Q: The target is S-protein homolog 13 (SPH13) from Arabidopsis thaliana: GRLELKNEISGVASVRKAKLAVRCWSNEDDLGWNMLKPKQSRIWKFTTMNMWPFQKTEFRCQFRSGFGTTNEDVVTVFSVKDGFRKQCGVGGDECFWVAKRDGFYLRRIVKDGGGDSRKKYVDVLKSKWVWKW

The starting binder is a nanobody: QVQLQESGGGLVQAGGSLRLSCAASGFTFSDYAMGWYRQAPGKEREFVASISFEGHTFYADSVKGRFTISRDNAKNTVYLQMNSLKPEDTAVYYCARTEMDSTDWTYDYWGQGTQVTVSS

The predicted pose of the binder on its target:
């Protein structure tokens, strides 16, 4: 599996306003807090597990931006559960999330089936930033 | 160099109103979120309200619906409008500037405070 978080917060006068702090963990690992500068990404690659007796692979995150946090304090950003995987675009094994000035988006990369060699994607708003501190 | 100066405190009867002001200098005010905290005698400082650099607000449950935080970037000033005041609102009120460092959100500069006393 692959998880990418990208900071695309822009349209601000100061880099201070465009910072994104993120803390992510899986069932087995806590990756701690990390600061993402504008245009910076963090990428995690992992072996997905979805078979008993193994715990199903899930990644959960907390976010802090200059504009606030997500509505839910903890957001699931990757899961092997069928309901979640379908949201991450083709195959569901790779999830791409994008922070923008107005909120937190899921980027779905759609399959190249139309004769255009460039990948297409759709950004879906999942949470507006909520000022909570 | 960074300075935060509160004003507008005083004695008021329960049910009354006060407006606190915090004049800021020594930094680019519009780049920072600002907040109000309060401290009653013998108690720890507690969060009251904050306002982001875009004007979004957040309130402690104890003051929601009664207090309104606002800012005027042209005057480098943050305000706290306090309505329906209760004796338990009696405290020294502090203006504070937020700082977002690597992984910590902190308030790094504080004003001297202004006393609010609400009589029953």
């Amino acid at each position: 599996g692959r998880l990418e978080l990208k900071n695309e917060i822009s349209g601000v006068a100061s880099v201070r306003k465009a910072k994104l702090a993120v803390r992510c963990w899986s069932n087995e690992d806590d990756l701690g807090w990390n600061m993402l500068k504008p245009k910076q990404s963090r990428i995690w690659k992992f072996t997905t597990m979805n078979m008993w007796p193994f715990q199903k692979t899930e990644f959960r995150c907390q976010f802090r931006s200059g504009f606030g946090t997500t509505n839910e304090d903890v957001v699931t950003v990757f899961s092997v559960k069928d309901g979640f995987r379908k949201q991450c675009g083709v195959g569901g094994d790779e999830c791409f999330w994008v922070a923008k000035r107005d909120g937190f988006y899921l980027r779905r990369i759609v399959k190249d089936g139309g004769g255009d060699s460039r990948k297409k994607y759709v950004d879906v708003l999942k949470s507006k930033w909520v000022w909570k501190w | 160099q960074v300075q935060l100066q509160e004003s507008g405190g005083g004695l008021v009867q329960a049910g009354g109103s006060l407006r606190l002001s915090c004049a800021a200098s020594g930094f680019t005010f519009s780049d920072y979120a600002m907040g109000w905290y309060r401290q009653a005698p013998g108690k720890e400082r507690e969060f009251v309200a904050s306002i982001s650099f875009e004007g979004h607000t957040f309130y402690a449950d104890s003051v929601k619906g009664r207090f309104t935080i606002s800012r005027d970037n042209a005057k480098n000033t943050v305000y706290l409008q306090m309505n329906s005041l209760k004796p338990e609102d009696t405290a020294v009120y502090y203006c504070a500037r937020t700082e977002m460092d690597s992984t910590d959100w902190t308030y790094d500069y504080w004003g001297q405070g202004t006393q609010v006393t609400v009589s029953s």

Where do they meet?

A: The target site combines a basic patch, Arg16 and Lys17, with aromatic loop residues, including Phe67, Trp131 and Trp133. With each chain numbered sequentially, not by an antibody scheme, binder Asp31 in CDR1 forms a salt bridge with target Lys17, and binder Glu99 in CDR3 forms one with target Arg16. CDR2 and binder Trp105 lie against the aromatic surface. All structures and binding changes here are computed, and none has been confirmed by measurement.

Q: What does S30K+T103N do?

A: Predicted affinity is about the same, so the start remains the running best. Binder position 30 only grazes target Lys17 as either serine or lysine. In CDR3, Asn103 keeps threonine's contact with target Trp33 but loses its backbone hydrogen bond to target Arg64. Binder Trp105 also leaves that arginine while binder Met100 reaches it, so gains and losses may cancel.

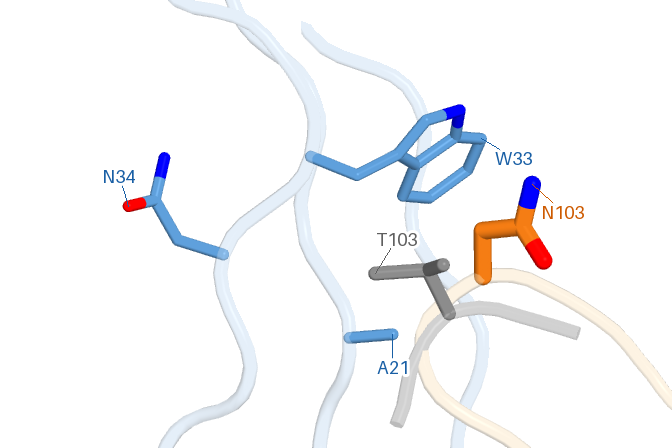
T103N, with the old side chain in gray, the new in orange, and target Ala21, Trp33 and Asn34 in blue. These views use one predicted model apiece and draw its polar contacts as dashes; a bond that most other predictions lack is treated as absent in the text.

Q: And S30V alone?

A: This variant is predicted to bind about equally well and is not kept. Valine, like serine, hardly reaches target Lys17, suggesting that a small hydrophobic group has little to bury at this edge of CDR1.

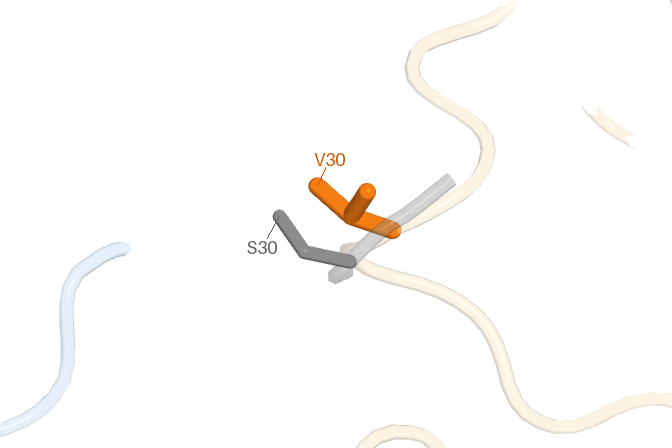
S30V, with no target residue near enough to be drawn.

Q: How does S30D+H56S fare?

A: It is expected to help slightly and becomes the running best. Binder Asp30 turns a glancing contact with target Lys17 into a backbone hydrogen bond, and its negative charge may suit the basic patch. In CDR2, Ser56 rests against target Trp131 as histidine does. Neither swap can be credited separately.

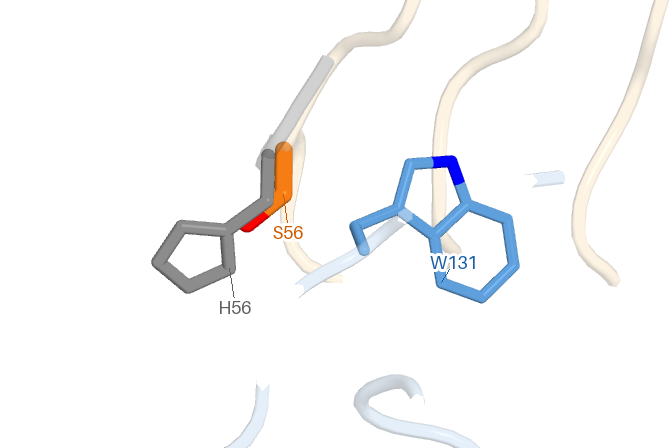
H56S beside target Trp131.

Q: What about F58L+T103Y+W105T?

A: Predicted affinity is far lower, and the swaps are dropped. In the running best, binder Phe58 and Trp105 both contact target Trp131 and Trp133, while binder Thr103 meets target Ala21 and Trp33. The variant cannot be placed reliably, so its contacts are unknown. Shrinking two aromatic side chains plausibly removes packing, and tyrosine may crowd threonine's space.

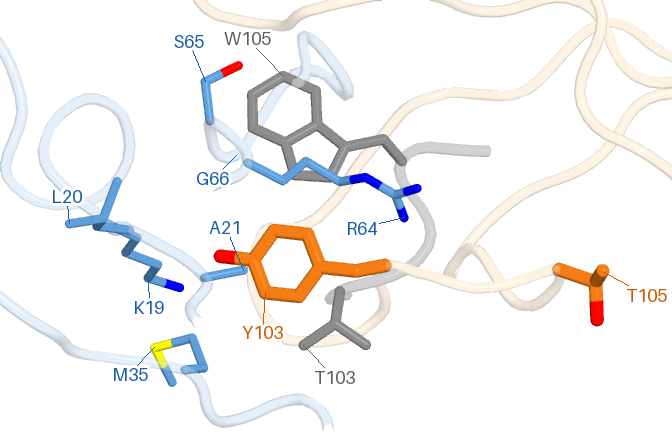
T103Y and W105T among target residues including Ala21, Met35, Arg64, Ser65 and Gly66.

Q: What happens with E54D+S56H?

A: It is expected to be a much weaker binder, so the running best stands. Glu54 in CDR2 lies against target Phe67 and forms a salt bridge with target Arg101; the variant has no dependable binding geometry. Because binder His56 merely restores the starting residue beside target Trp131, aspartate's shorter reach is the likelier cause, though that is an inference.

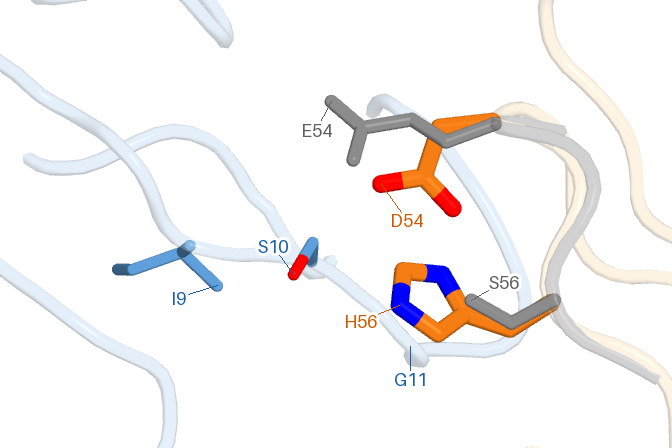
E54D and S56H near target Ile9, Ser10 and Gly11, with the old binder laid onto the new pose.

Q: And I51L+F53W+S56L, all in CDR2?

A: This variant is predicted to bind far worse and is set aside. Before the swaps, binder Ile51 skims target Trp131, binder Ser56 sits against that ring, and binder Phe53 contacts target Lys17, Gly66 and Phe67. Afterward, the binder's placement is uncertain. Added bulk or altered branching could distort the loop, but the contacts do not single out a swap.

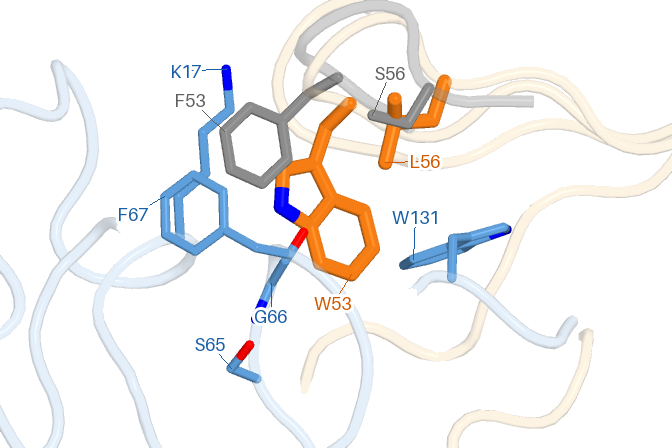
F53W and S56L with target Lys17, Ser65, Gly66, Phe67 and Trp131.

Q: What does F53W+F58Y+T98L do?

A: It is predicted to bind more tightly, and all three swaps carry forward. Binder Trp53 keeps the contacts with target Lys17, Gly66 and Phe67, and binder Tyr58 keeps those with target Trp131, Lys132 and Trp133. In CDR3, Thr98 has no lasting target contact, whereas Leu98 reaches target Trp131 and Trp133.

Leucine suits those broad, largely nonpolar rings, although the gain belongs to the swaps as a group. Since Trp53 is acceptable here, the preceding variant's trouble may lie with I51L, S56L or that particular combination.

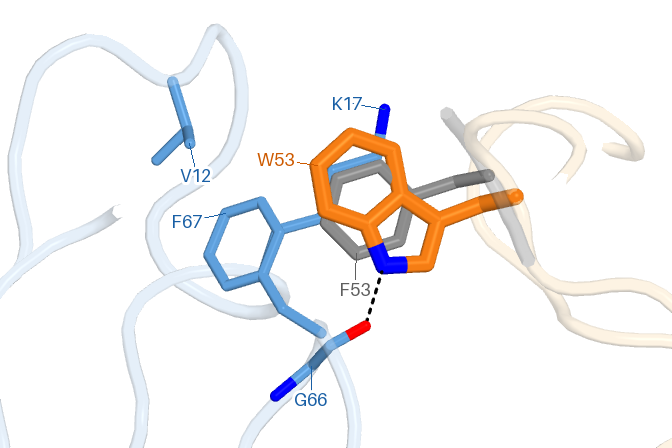
F53W with target Val12, Lys17, Gly66 and Phe67.

Q: How about D31W?

A: That swap is expected to hurt badly and is not kept. Binder Asp31 lies along target Lys17, pairs with its charge, and makes a backbone hydrogen bond to target Arg16. With tryptophan, no trustworthy complex emerges. Either the lost charge or the added bulk could be responsible.

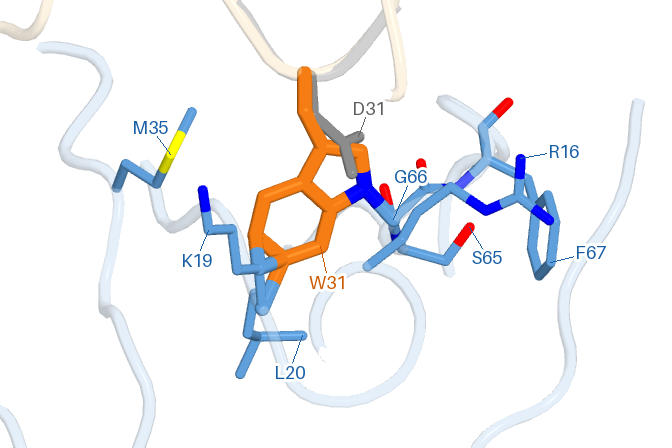
D31W with target residues including Arg16, Lys19 and Phe67, the old binder overlaid on the new pose.

Q: And E99L?

A: Predicted affinity is much lower, so glutamate stays. Leucine cannot reproduce the salt bridge from binder Glu99 to target Arg16, and the variant finds no convincing placement. This part of CDR3 appears to need a charge partner for the arginine.

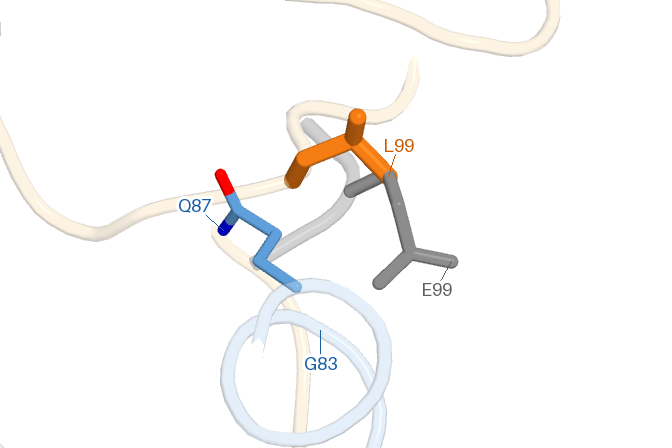
E99L near target Gly83 and Gln87, with the old binder superimposed on the new pose.

Q: What comes of D31S?

A: It is predicted to bind far more weakly, leaving the running best unchanged. Its contacts cannot be assigned with confidence, but serine is small, so crowding is unlikely. With both a small and a large neutral replacement disfavored, the common loss is probably the salt bridge from binder Asp31 to target Lys17.

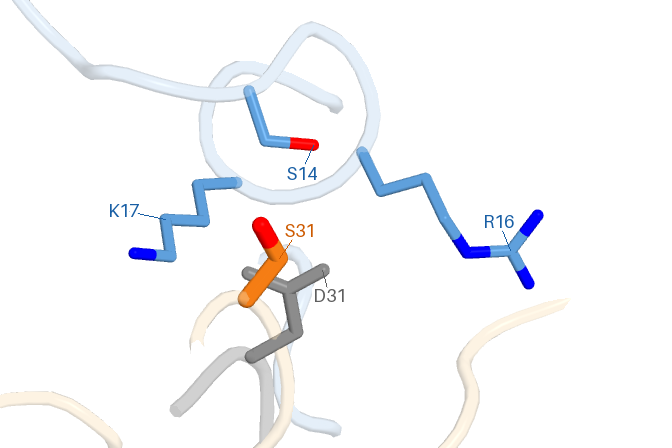
D31S beside target Ser14, Arg16 and Lys17.

Q: What about M100D in CDR3?

A: This variant is expected to be a far weaker binder and is dropped. Binder Met100 leans on target Trp131, while the aspartate version yields no reliable arrangement. Burying a charge where a hydrophobic side chain sits is probably costly, even in a site rich in basic residues.

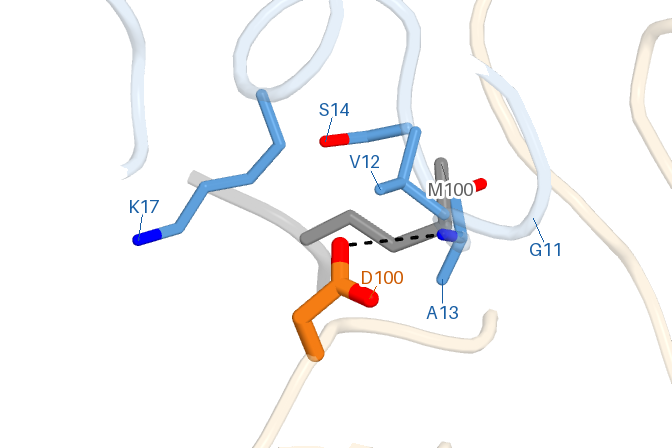
M100D near target Gly11, Val12, Ala13, Ser14 and Lys17, with the old binder laid onto the new pose.

Q: And M100F?

A: Predicted affinity is higher, making this the running best. In place of methionine's contact with target Trp131, binder Phe100 settles against target Lys19, Ala21, Arg64, Ser65 and Gly66. Binder Trp105 also gains a hydrogen bond to the backbone of target Ser65. The effect traces to this single swap, perhaps because a flat ring fits over small residues and the nonpolar stems of lysine and arginine.

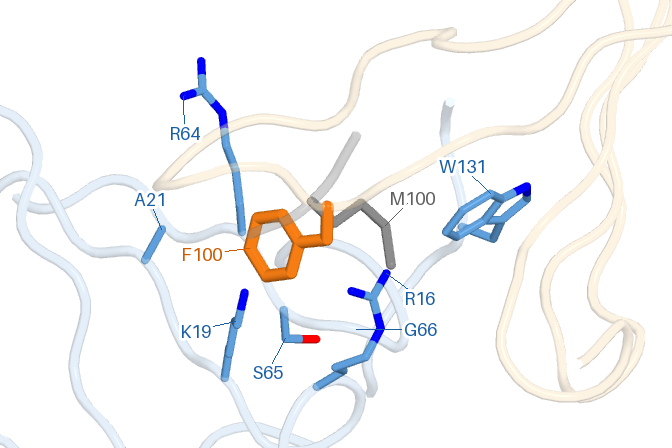
M100F with target Arg16, Lys19, Ala21, Arg64, Ser65, Gly66 and Trp131.

Q: How does Y58K+F100S compare?

A: It is predicted to bind much worse, and neither swap is kept. The binder shifts to a different pose. Its Lys58 holds no stable contact, where tyrosine covers target Trp131, Lys132 and Trp133. Its Ser100 leaves phenylalanine's patch and only brushes target Gly83 and Gln87. Losing both rings probably removes packing that orients the nanobody.

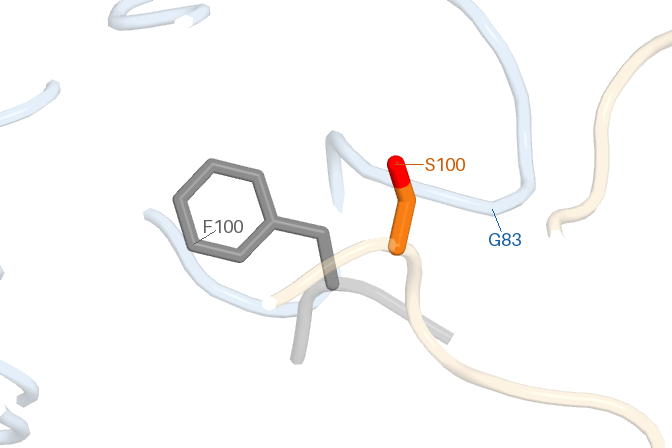
F100S near target Gly83, with the old binder overlaid on the new pose.

Q: What does E99W+W105M do?

A: The pair is expected to hurt greatly, so the running best stands. Binder Trp99 still touches target Arg16, but the salt bridge is gone. Binder Met105 stays against target Trp131 and Trp133, yet loses the contact with target Gly66 and the hydrogen bond to the backbone of target Ser65. Elsewhere, binder Trp53 loses a hydrogen bond to the backbone of target Gly66, and binder Tyr32 and Glu54 part from target Arg16 and Phe67, respectively. Packing alone seems a poor substitute for the polar interactions.

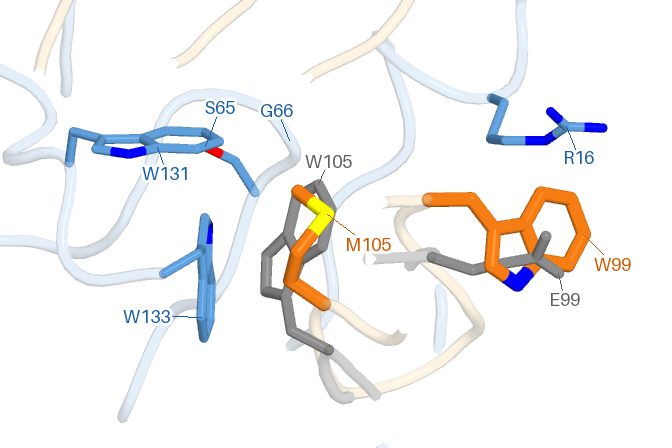
E99W and W105M with target Arg16, Ser65, Gly66, Trp131 and Trp133.

Q: And E99Q+W105M?

A: Predicted affinity is far lower, and the variant is discarded. Its binding geometry is too uncertain to read. Glutamine has roughly glutamate's shape but lacks the charge to pair with target Arg16, which fits the other results at binder position 99. The share due to W105M is unresolved, since it never appears alone.

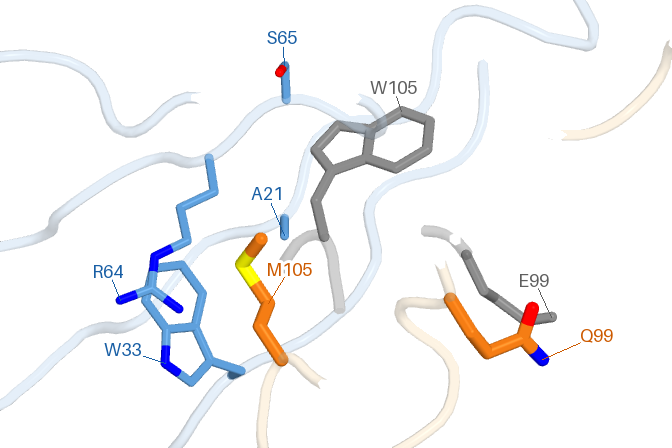
E99Q and W105M near target Ala21, Trp33, Arg64 and Ser65, with the old binder superimposed on the new pose.

Q: Which design is best overall?

A: The one carrying S30D+F53W+H56S+F58Y+T98L+M100F. It is predicted to bind far more tightly than the start, with moderate confidence in the modelled interface. Its sequence is: QVQLQESGGGLVQAGGSLRLSCAASGFTFDDYAMGWYRQAPGKEREFVASISWEGSTYYADSVKGRFTISRDNAKNTVYLQMNSLKPEDTAVYYCARLEFDSTDWTYDYWGQGTQVTVSS

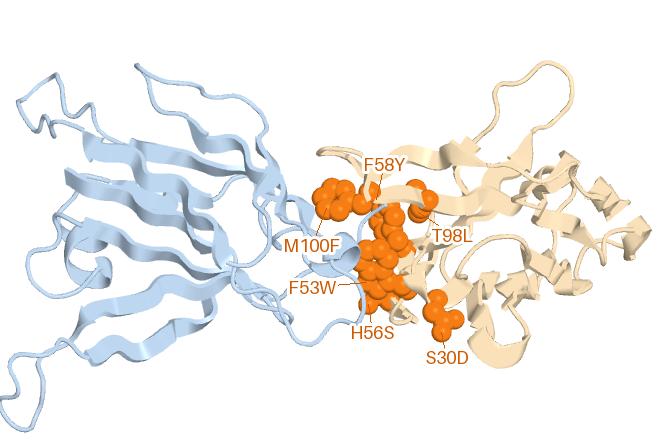
The whole final complex, with the target pale blue, the binder pale orange, and side chains that differ from the start as orange spheres.

Q: What does this target want from a binder?

A: The predictions favor acidic side chains at binder positions 31 and 99, paired with target Lys17 and Arg16. They also favor broad hydrophobic contact: binder Leu98, Trp105 and an aromatic residue at 58 against target Trp131 and Trp133, an aromatic at binder position 53 beside target Phe67, and binder Phe100 over target Ala21 and Arg64 through Gly66. Binder Glu54 and a small residue at 56 look worth keeping, while position 30 is tolerant.

The evidence is clearest at binder positions 31, 99 and 100, where single swaps isolate the effect. The predictions argue against neutralizing Asp31 or Glu99, putting a small polar or acidic residue at 100, and, less certainly, stripping the rings from 58 and 105.